The target is a DhaL domain-containing protein from the Terrabacteria group.

Target sequence: MSETVNAATLIAILKETAAGWSRHSDEIRQLDAIVGDGDMGVTVELGSKAMIDYLANPAEEDIGKLLMKCGMQVNKASPSTFGTLLASAFMEAGKAALGRKEIGVKDLSLLGQGAIDGVKKRGKAEVGEKTMIDSLVPAVGAFQHTLTKGADAKMAIEAAIKAAKAGMEATVKMKAKFSRASYRQDGGIGVQDAGATAMYYLIEAFGRSLAAYV

Starting minibinder sequence: EEFSVRSLRRIIERLRRIFDKLEEAFDNVTNDEELDEVIEIFFALLMALFEAQEIIKREKRRR

Co-folded model of the target and the binder:
Amino acid sequence: MSETVNAATLIAILKETAAGWSRHSDEIRQLDAIVGDGDMGVTVELGSKAMIDYLANPAEEDIGKLLMKCGMQVNKASPSTFGTLLASAFMEAGKAALGRKEIGVKDLSLLGQGAIDGVKKRGKAEVGEKTMIDSLVPAVGAFQHTLTKGADAKMAIEAAIKAAKAGMEATVKMKAKFSRASYRQDGGIGVQDAGATAMYYLIEAFGRSLAAYV
Amino acid sequence: EEFSVRSLRRIIERLRRIFDKLEEAFDNVTNDEELDEVIEIFFALLMALFEAQEIIKREKRRR
């Protein structure tokens, strides 16, 4: 492990992440209008702004608390199902980094697992059920697997982004078990899941920013 | 009907102010048990806000 990320660097990464994520709010809003719960575009727009506002002047050096406070911001202004699960992901990921002022590649793997645990703790979905899990789980799995093969952090990040994208695209063929899409006669088949799309773009923005620092 | 929506909006405003106090309390936890308690209260509050907003959305559609 040749490089770590401290709180100041993580703040920069999270600000870039929120900005990158927000650029996709229109696409997410359009998907949400077809098959979603009607709250995804607002969550991305207001959540990214709330993160940026919080991160503009934080005095926080504890990486765990930083992540947990970001989670608290995402859904506060406009509570939504997606925002609640995302906040839970931030909370559980943050618990894995409490007391830490620096994190490395092994910590990133634990943060990813924490994010999965957080979503599953407050949600009921499994892979294949047309949700944000369909992007998140493949991404974390690919990251962890690539590291066990001896790849560097940048290769593991790229693998995670690619797996998240593939997971998002795979939702086109899935029947929704949850959300308003589950009430459709076709179960939302033929339309990419808005939650998986929002999660993919969050993972992509985070991964691309992180790659510049590792 | 209108009174119900107005009352819910007022409740949402109060819940948002409680969020700010929870964020402050979060900085003052001294152990894992206190941390877990604050986290659970945060999500209970978040679910209450979500439910209140859903009720308002349904009442607006009826109008």

Nothing here rests on an affinity measurement: the structures and the binding outcomes are all computed predictions.

## Variant 1: I39→K

Once the binder's I39→K replacement is made, the predicted interaction with the target is undermined. In the starting design, our first template, I39 on helix 2 rests against target M68. With lysine, the binder cannot be placed reliably, perhaps because a charge is poorly tolerated against that nonpolar surface.

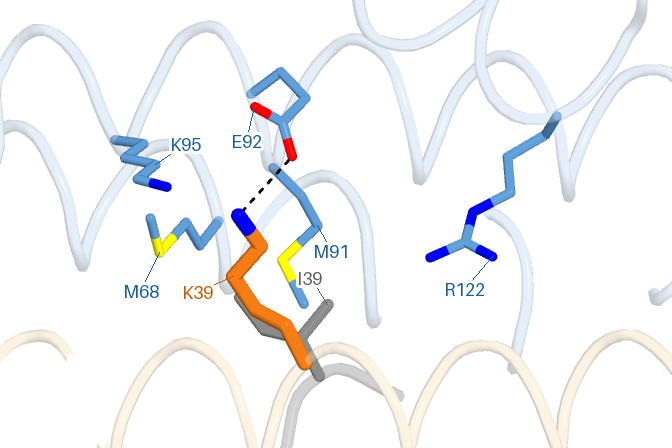
I39→K beside target M68, M91 and K95, with the old side chain in gray, the new one in orange and target residues in blue. Only one of the repeated predictions is pictured each time, with dashes for its possible hydrogen bonds; the text counts only contacts that most of the models share.

## Variant 2: F43→Y

The predicted consequence of F43→Y is weakened binding. Binder F43, on helix 2, nestles among target T84, A87, S88, M91 and R122. Tyrosine adds only a hydroxyl, yet the docking becomes uncertain, which suggests little room there for an extra polar atom.

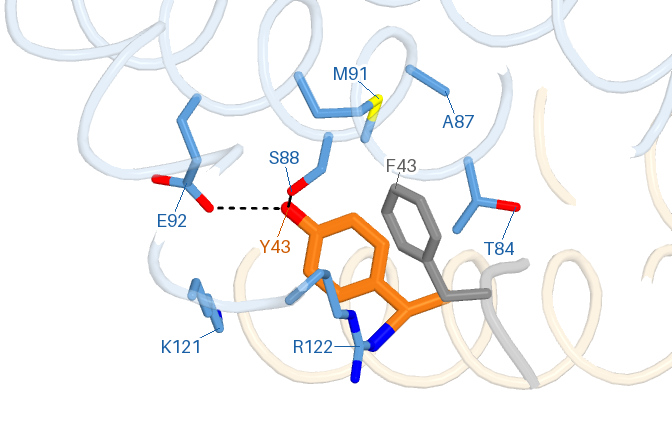
F43→Y among target T84, A87, S88, M91 and R122.

## Variant 3: E40→R

E40→R makes the modelled binding weaker. The glutamate on helix 2 forms a salt bridge with target R122, whereas the arginine variant has no dependable binding mode. Presumably the charge reversal turns an attraction into a repulsion.

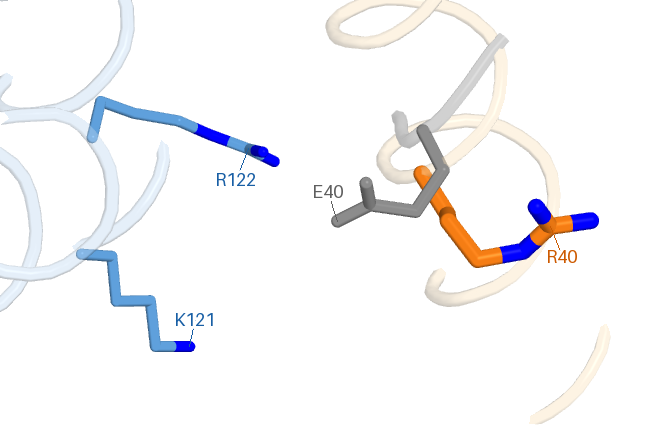
E40→R with target K121 and R122.

## Variant 4: R9→E

Here R9→E raises predicted binding by a wide margin, and the variant becomes the template. Neither residue at this helix 1 position keeps a lasting contact with the target, so the contacts do not explain the gain. Glutamate might relieve repulsion along an arginine-rich helix, or better suit the target's lysine-rich face from a distance.

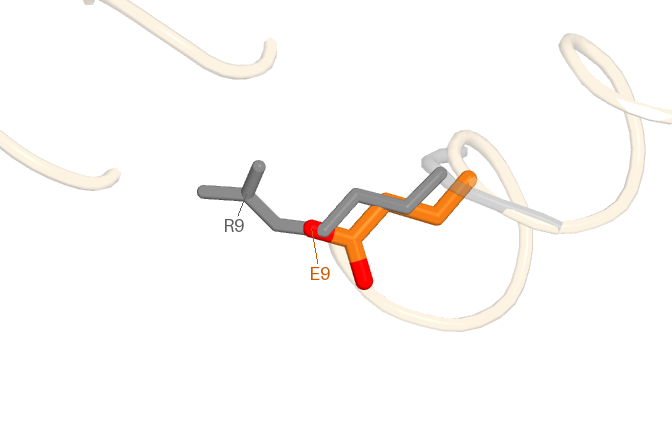
R9→E, with no target residue near enough to draw.

## Variant 5: Q53→L

Q53→L probably gives a much worse binder, according to the prediction. The glutamine on helix 2 only grazes target P79, while leucine settles against it. That added nonpolar contact does not account for the loss, and the template keeps its glutamine.

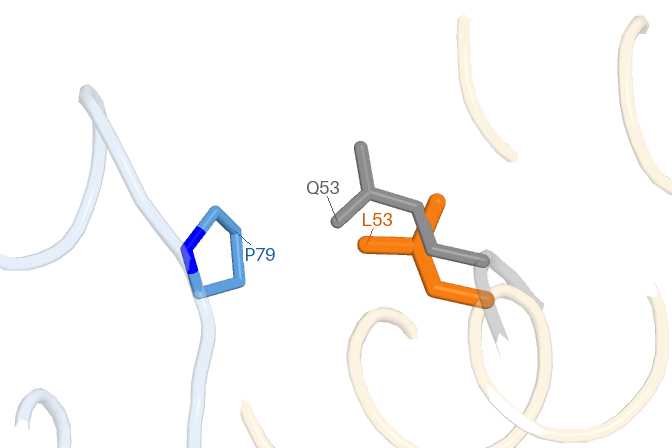
Q53→L next to target P79.

## Variant 6: K57→E

Once K57→E is made, the computed interaction is badly undermined. The lysine, late in helix 2, brushes target D39; glutamate makes no persistent contact. Farther off, binder F26 leaves target K65 and K69 and picks up M91. An acid near D39 may be repelled enough to shift the whole binder.

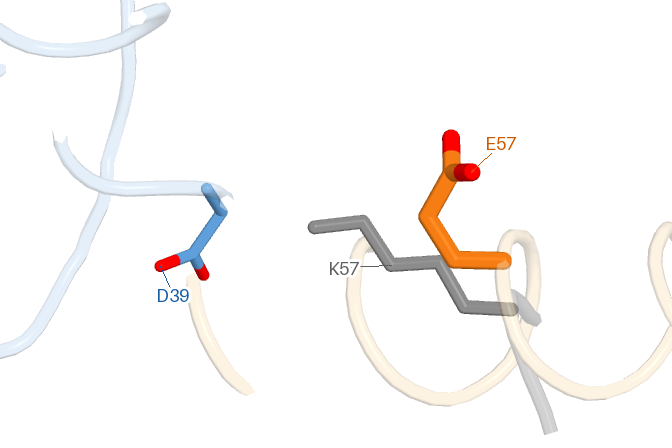
K57→E near target D39.

## Variant 7: F42→D

The consequence of F42→D is greatly weakened binding in the model. Binder F42, on helix 2, lies against target M72 and M91, and with aspartate no trustworthy complex emerges. Flexible methionines mold well around an aromatic ring, and a short, charged side chain is probably a poor substitute.

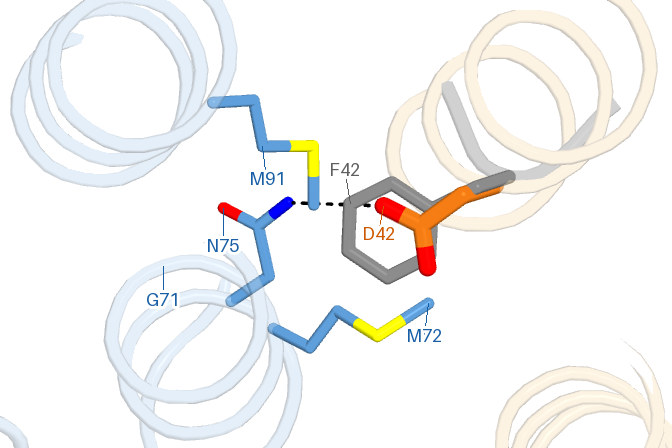
F42→D with target M72, N75 and M91.

## Variant 8: R16→K

R16→K makes predicted binding essentially no different. From helix 1, the arginine hydrogen-bonds to the backbone of target K76. Lysine bonds to the backbone of A77 instead and leans on that residue, while binder L46 gains contact with target P79. Either long, basic donor seems adequate, and the template retains arginine.

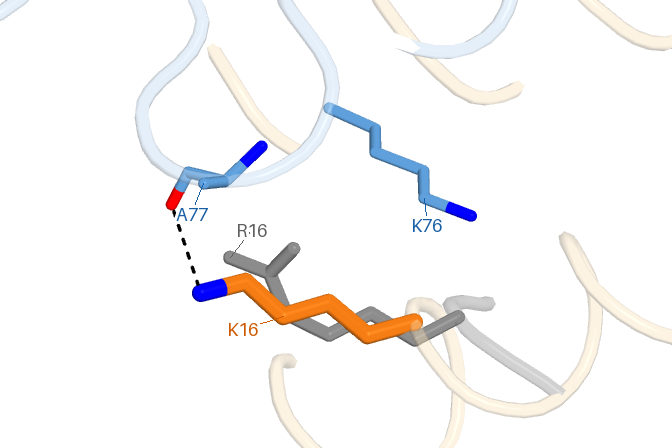
R16→K beside target K76 and A77.

## Variant 9: F26→A

Here F26→A sharply lowers the expected binding. The ring on helix 1 covers target M68 and M72 along with K65 and K69, whose long side chains also offer nonpolar surface. With alanine the binder's placement becomes unreliable, likely because a methyl group cannot span that patch.

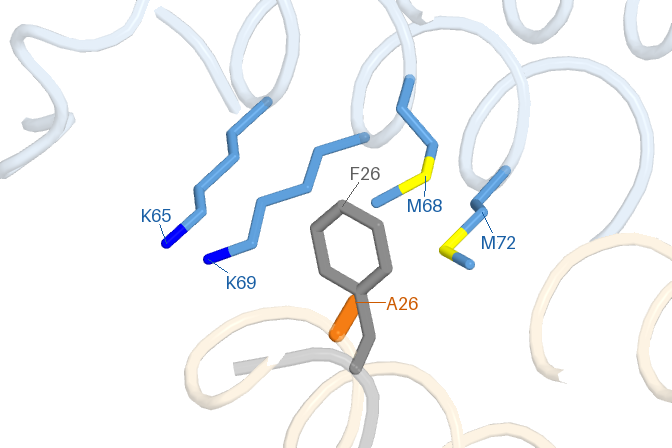
F26→A with target K65, M68, K69 and M72.

## Variant 10: D20→E

The prediction marks D20→E as probably a worse binder. The aspartate on helix 1 forms a salt bridge with target K76. Glutamate holds no stable contact, and binder R16 also loses its hydrogen bond to the K76 backbone. Since the charge is unchanged, side-chain length appears to matter here.

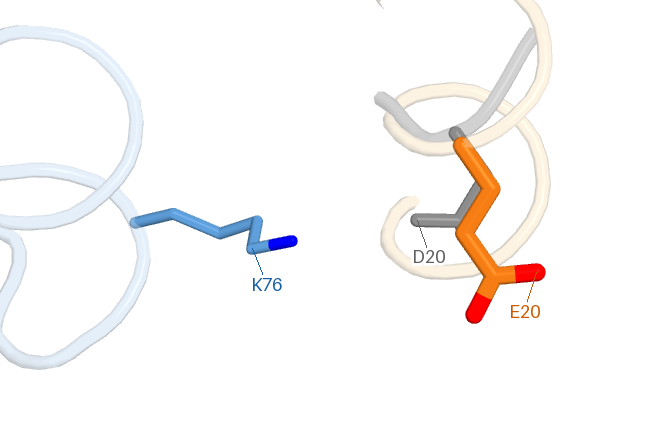
D20→E next to target K76.

## Variant 11: F42→V

Once F42→V is made, the predicted interaction is severely undermined. Valine still touches target M72 and M91, but the surroundings rearrange. Binder F26 loses target K65 and K69, and binder I39 loses M68, while D27 gains a salt bridge to target K65 and L35 meets target K95. Being nonpolar is apparently not enough without the ring's bulk.

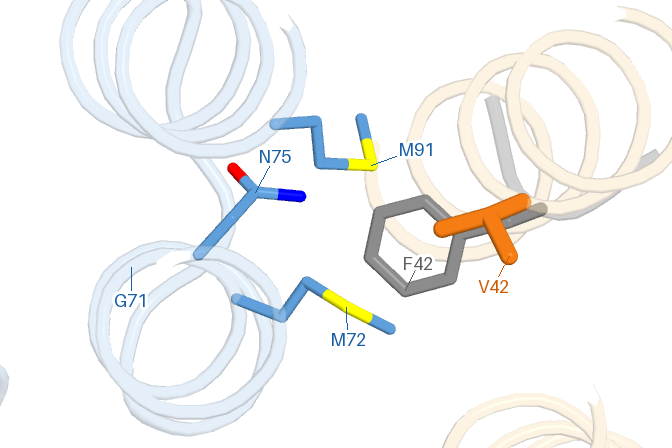
F42→V with target M72, N75 and M91.

## Variant 12: F42→T

The computed consequence of F42→T is much weaker binding. Threonine also retains target M72 and M91. Binder L35 and F50 newly reach target L98 and T81, respectively, but F26 slips off target K65 and F43 off target A87. As with valine, a small branched residue seems to let the helices reseat less favorably.

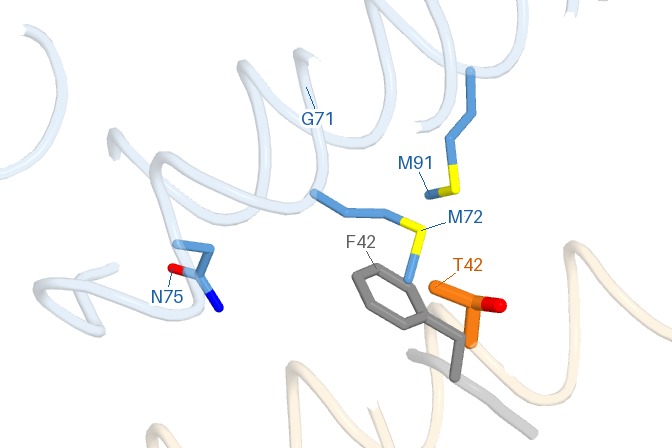
F42→T with target M72, N75 and M91.

## Variant 13: R61→H

R61→H makes no real difference to modelled binding. At this position near the end of helix 2, neither the template's arginine nor histidine consistently engages the target, which fits the neutral result. The template keeps R61.

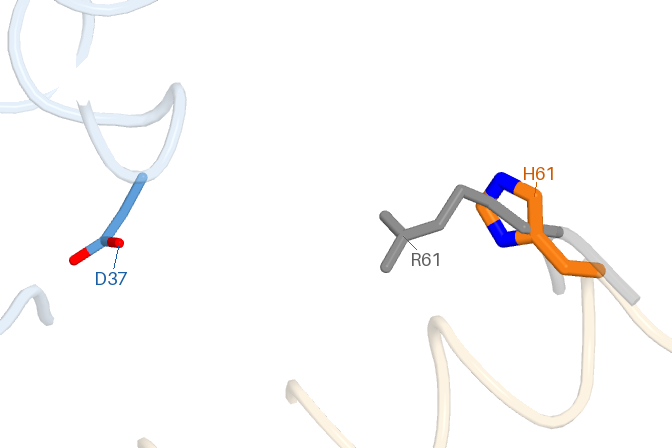
R61→H near target D37.

## Variant 14: F42→Q

Here F42→Q lowers predicted binding. Glutamine keeps target M72 but loses M91. Binder F43 and L46 move onto M72 and I39 onto M91, while L35 and I39 leave target M68 and binder E23 loses its hydrogen bond to target Q73. The drop is smaller than with aspartate, valine or threonine, possibly because a longer side chain fills more of the ring's space.

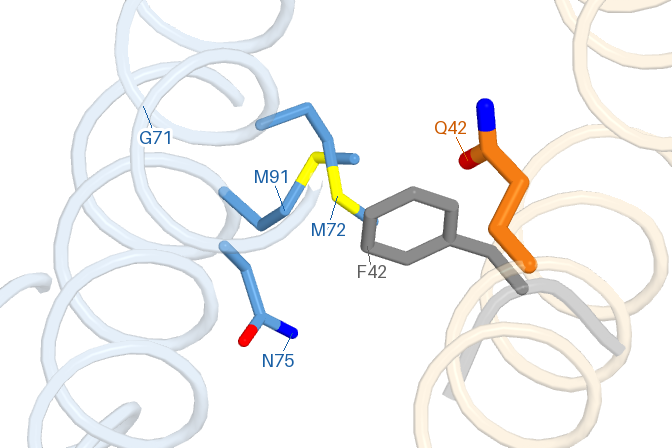
F42→Q with target M72, N75 and M91.

## Variant 15: L46→M

L46→M is predicted to be a better binder and becomes the template. Leucine on helix 2 contacts target N75; methionine keeps that contact and extends to K76, while binder I39 gains target M91. The longer, unbranched side chain plausibly follows this surface more closely.

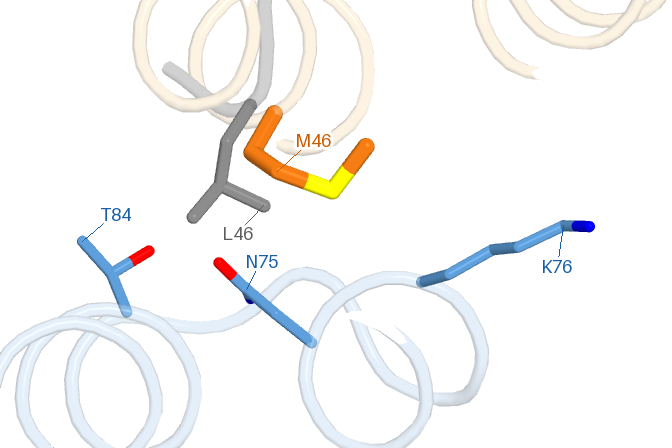
L46→M with target N75, K76 and T84.

## Variant 16: F19→L

Once F19→L is made, the modelled interaction is strengthened, and this replacement also joins the template. The phenylalanine on helix 1 lies against target M72 and K76, whereas leucine only skims K76. Meanwhile, binder E23 closes onto M72 and K76, and binder F42 reaches K76. The smaller residue may be letting its neighbors seat better.

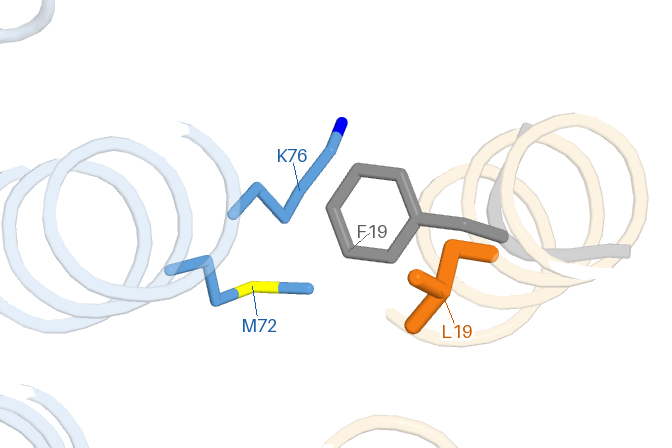
F19→L beside target M72 and K76.

## Variant 17: L22→A

The predicted consequence of L22→A is preserved binding. Neither residue at this helix 1 position maintains contact with the target. Binder D27 no longer sits close to the like-charged target E60, but that brings no evident benefit, and the template keeps leucine.

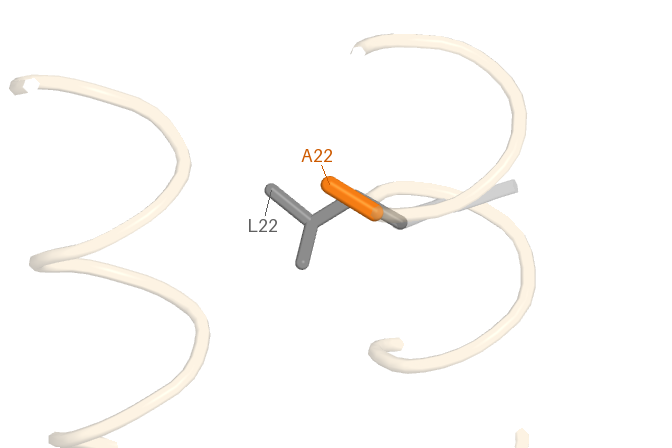
L22→A, with no target residue close enough to show.

## Variant 18: V29→S

V29→S leaves the expected binding about the same. Valine, in the loop between the helices, has no regular target contact. With serine, binder residues 26, 27 and 29 make backbone hydrogen bonds to target K65, binder E23 gains a salt bridge to target K69, and D27 moves away from target E60. The loss of binder L35's contact with target M68 may offset these gains. The replacement is not carried forward.

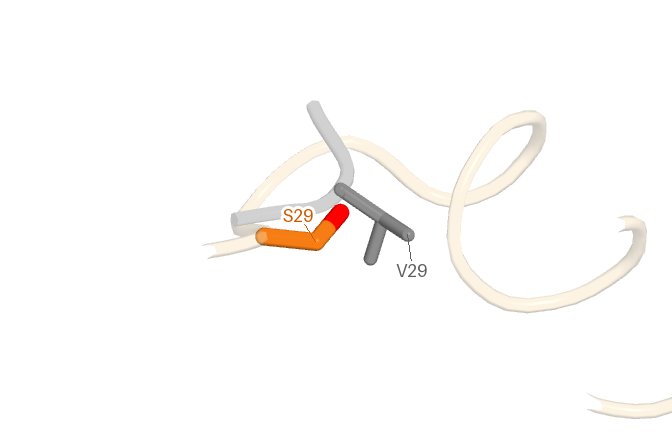
V29→S, with no target residue within drawing range.

## The final design

The best design is variant 16, which combines R9→E, L46→M and F19→L. It has a confidently modelled interface and is predicted to bind far better than the starting design.

Final sequence: EEFSVRSLERIIERLRRILDKLEEAFDNVTNDEELDEVIEIFFALMMALFEAQEIIKREKRRR

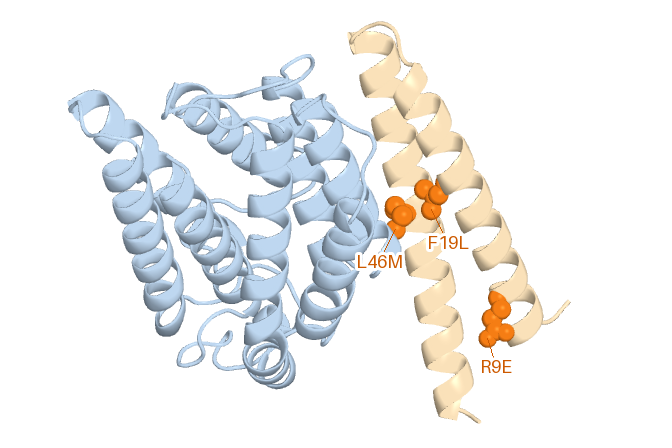
The final complex, with the target in pale blue, the binder in pale orange and the side chains that differ from the start as orange spheres.

## What this target wants

The predictions favor a nonpolar center laid over target M68, M72 and M91, carried by phenylalanines at binder positions 26, 42 and 43 and supported by isoleucine at 39. They disfavor small or polar residues at 42, alanine at 26, tyrosine at 43 and lysine at 39. Near target K76, fit appears to count for more than bulk, with methionine preferred at binder position 46 and leucine at 19.

Around that center, the models favor acids facing the target's basic residues: binder D20 with K76 and E40 with K121 and R122. Binder E23, D27 and D36 pair similarly with target K76, K69 and K95, although they were never varied. Position 16 accepts arginine or lysine for its bond to the target backbone. Glutamate at 9 is strongly favored despite lying outside the interface, while positions 22, 29 and 61 tolerate the replacements tried.

The predictions argue against lengthening D20, reversing the charge of E40 or K57, and putting leucine in place of Q53. A new contact alone is no guarantee of better predicted binding.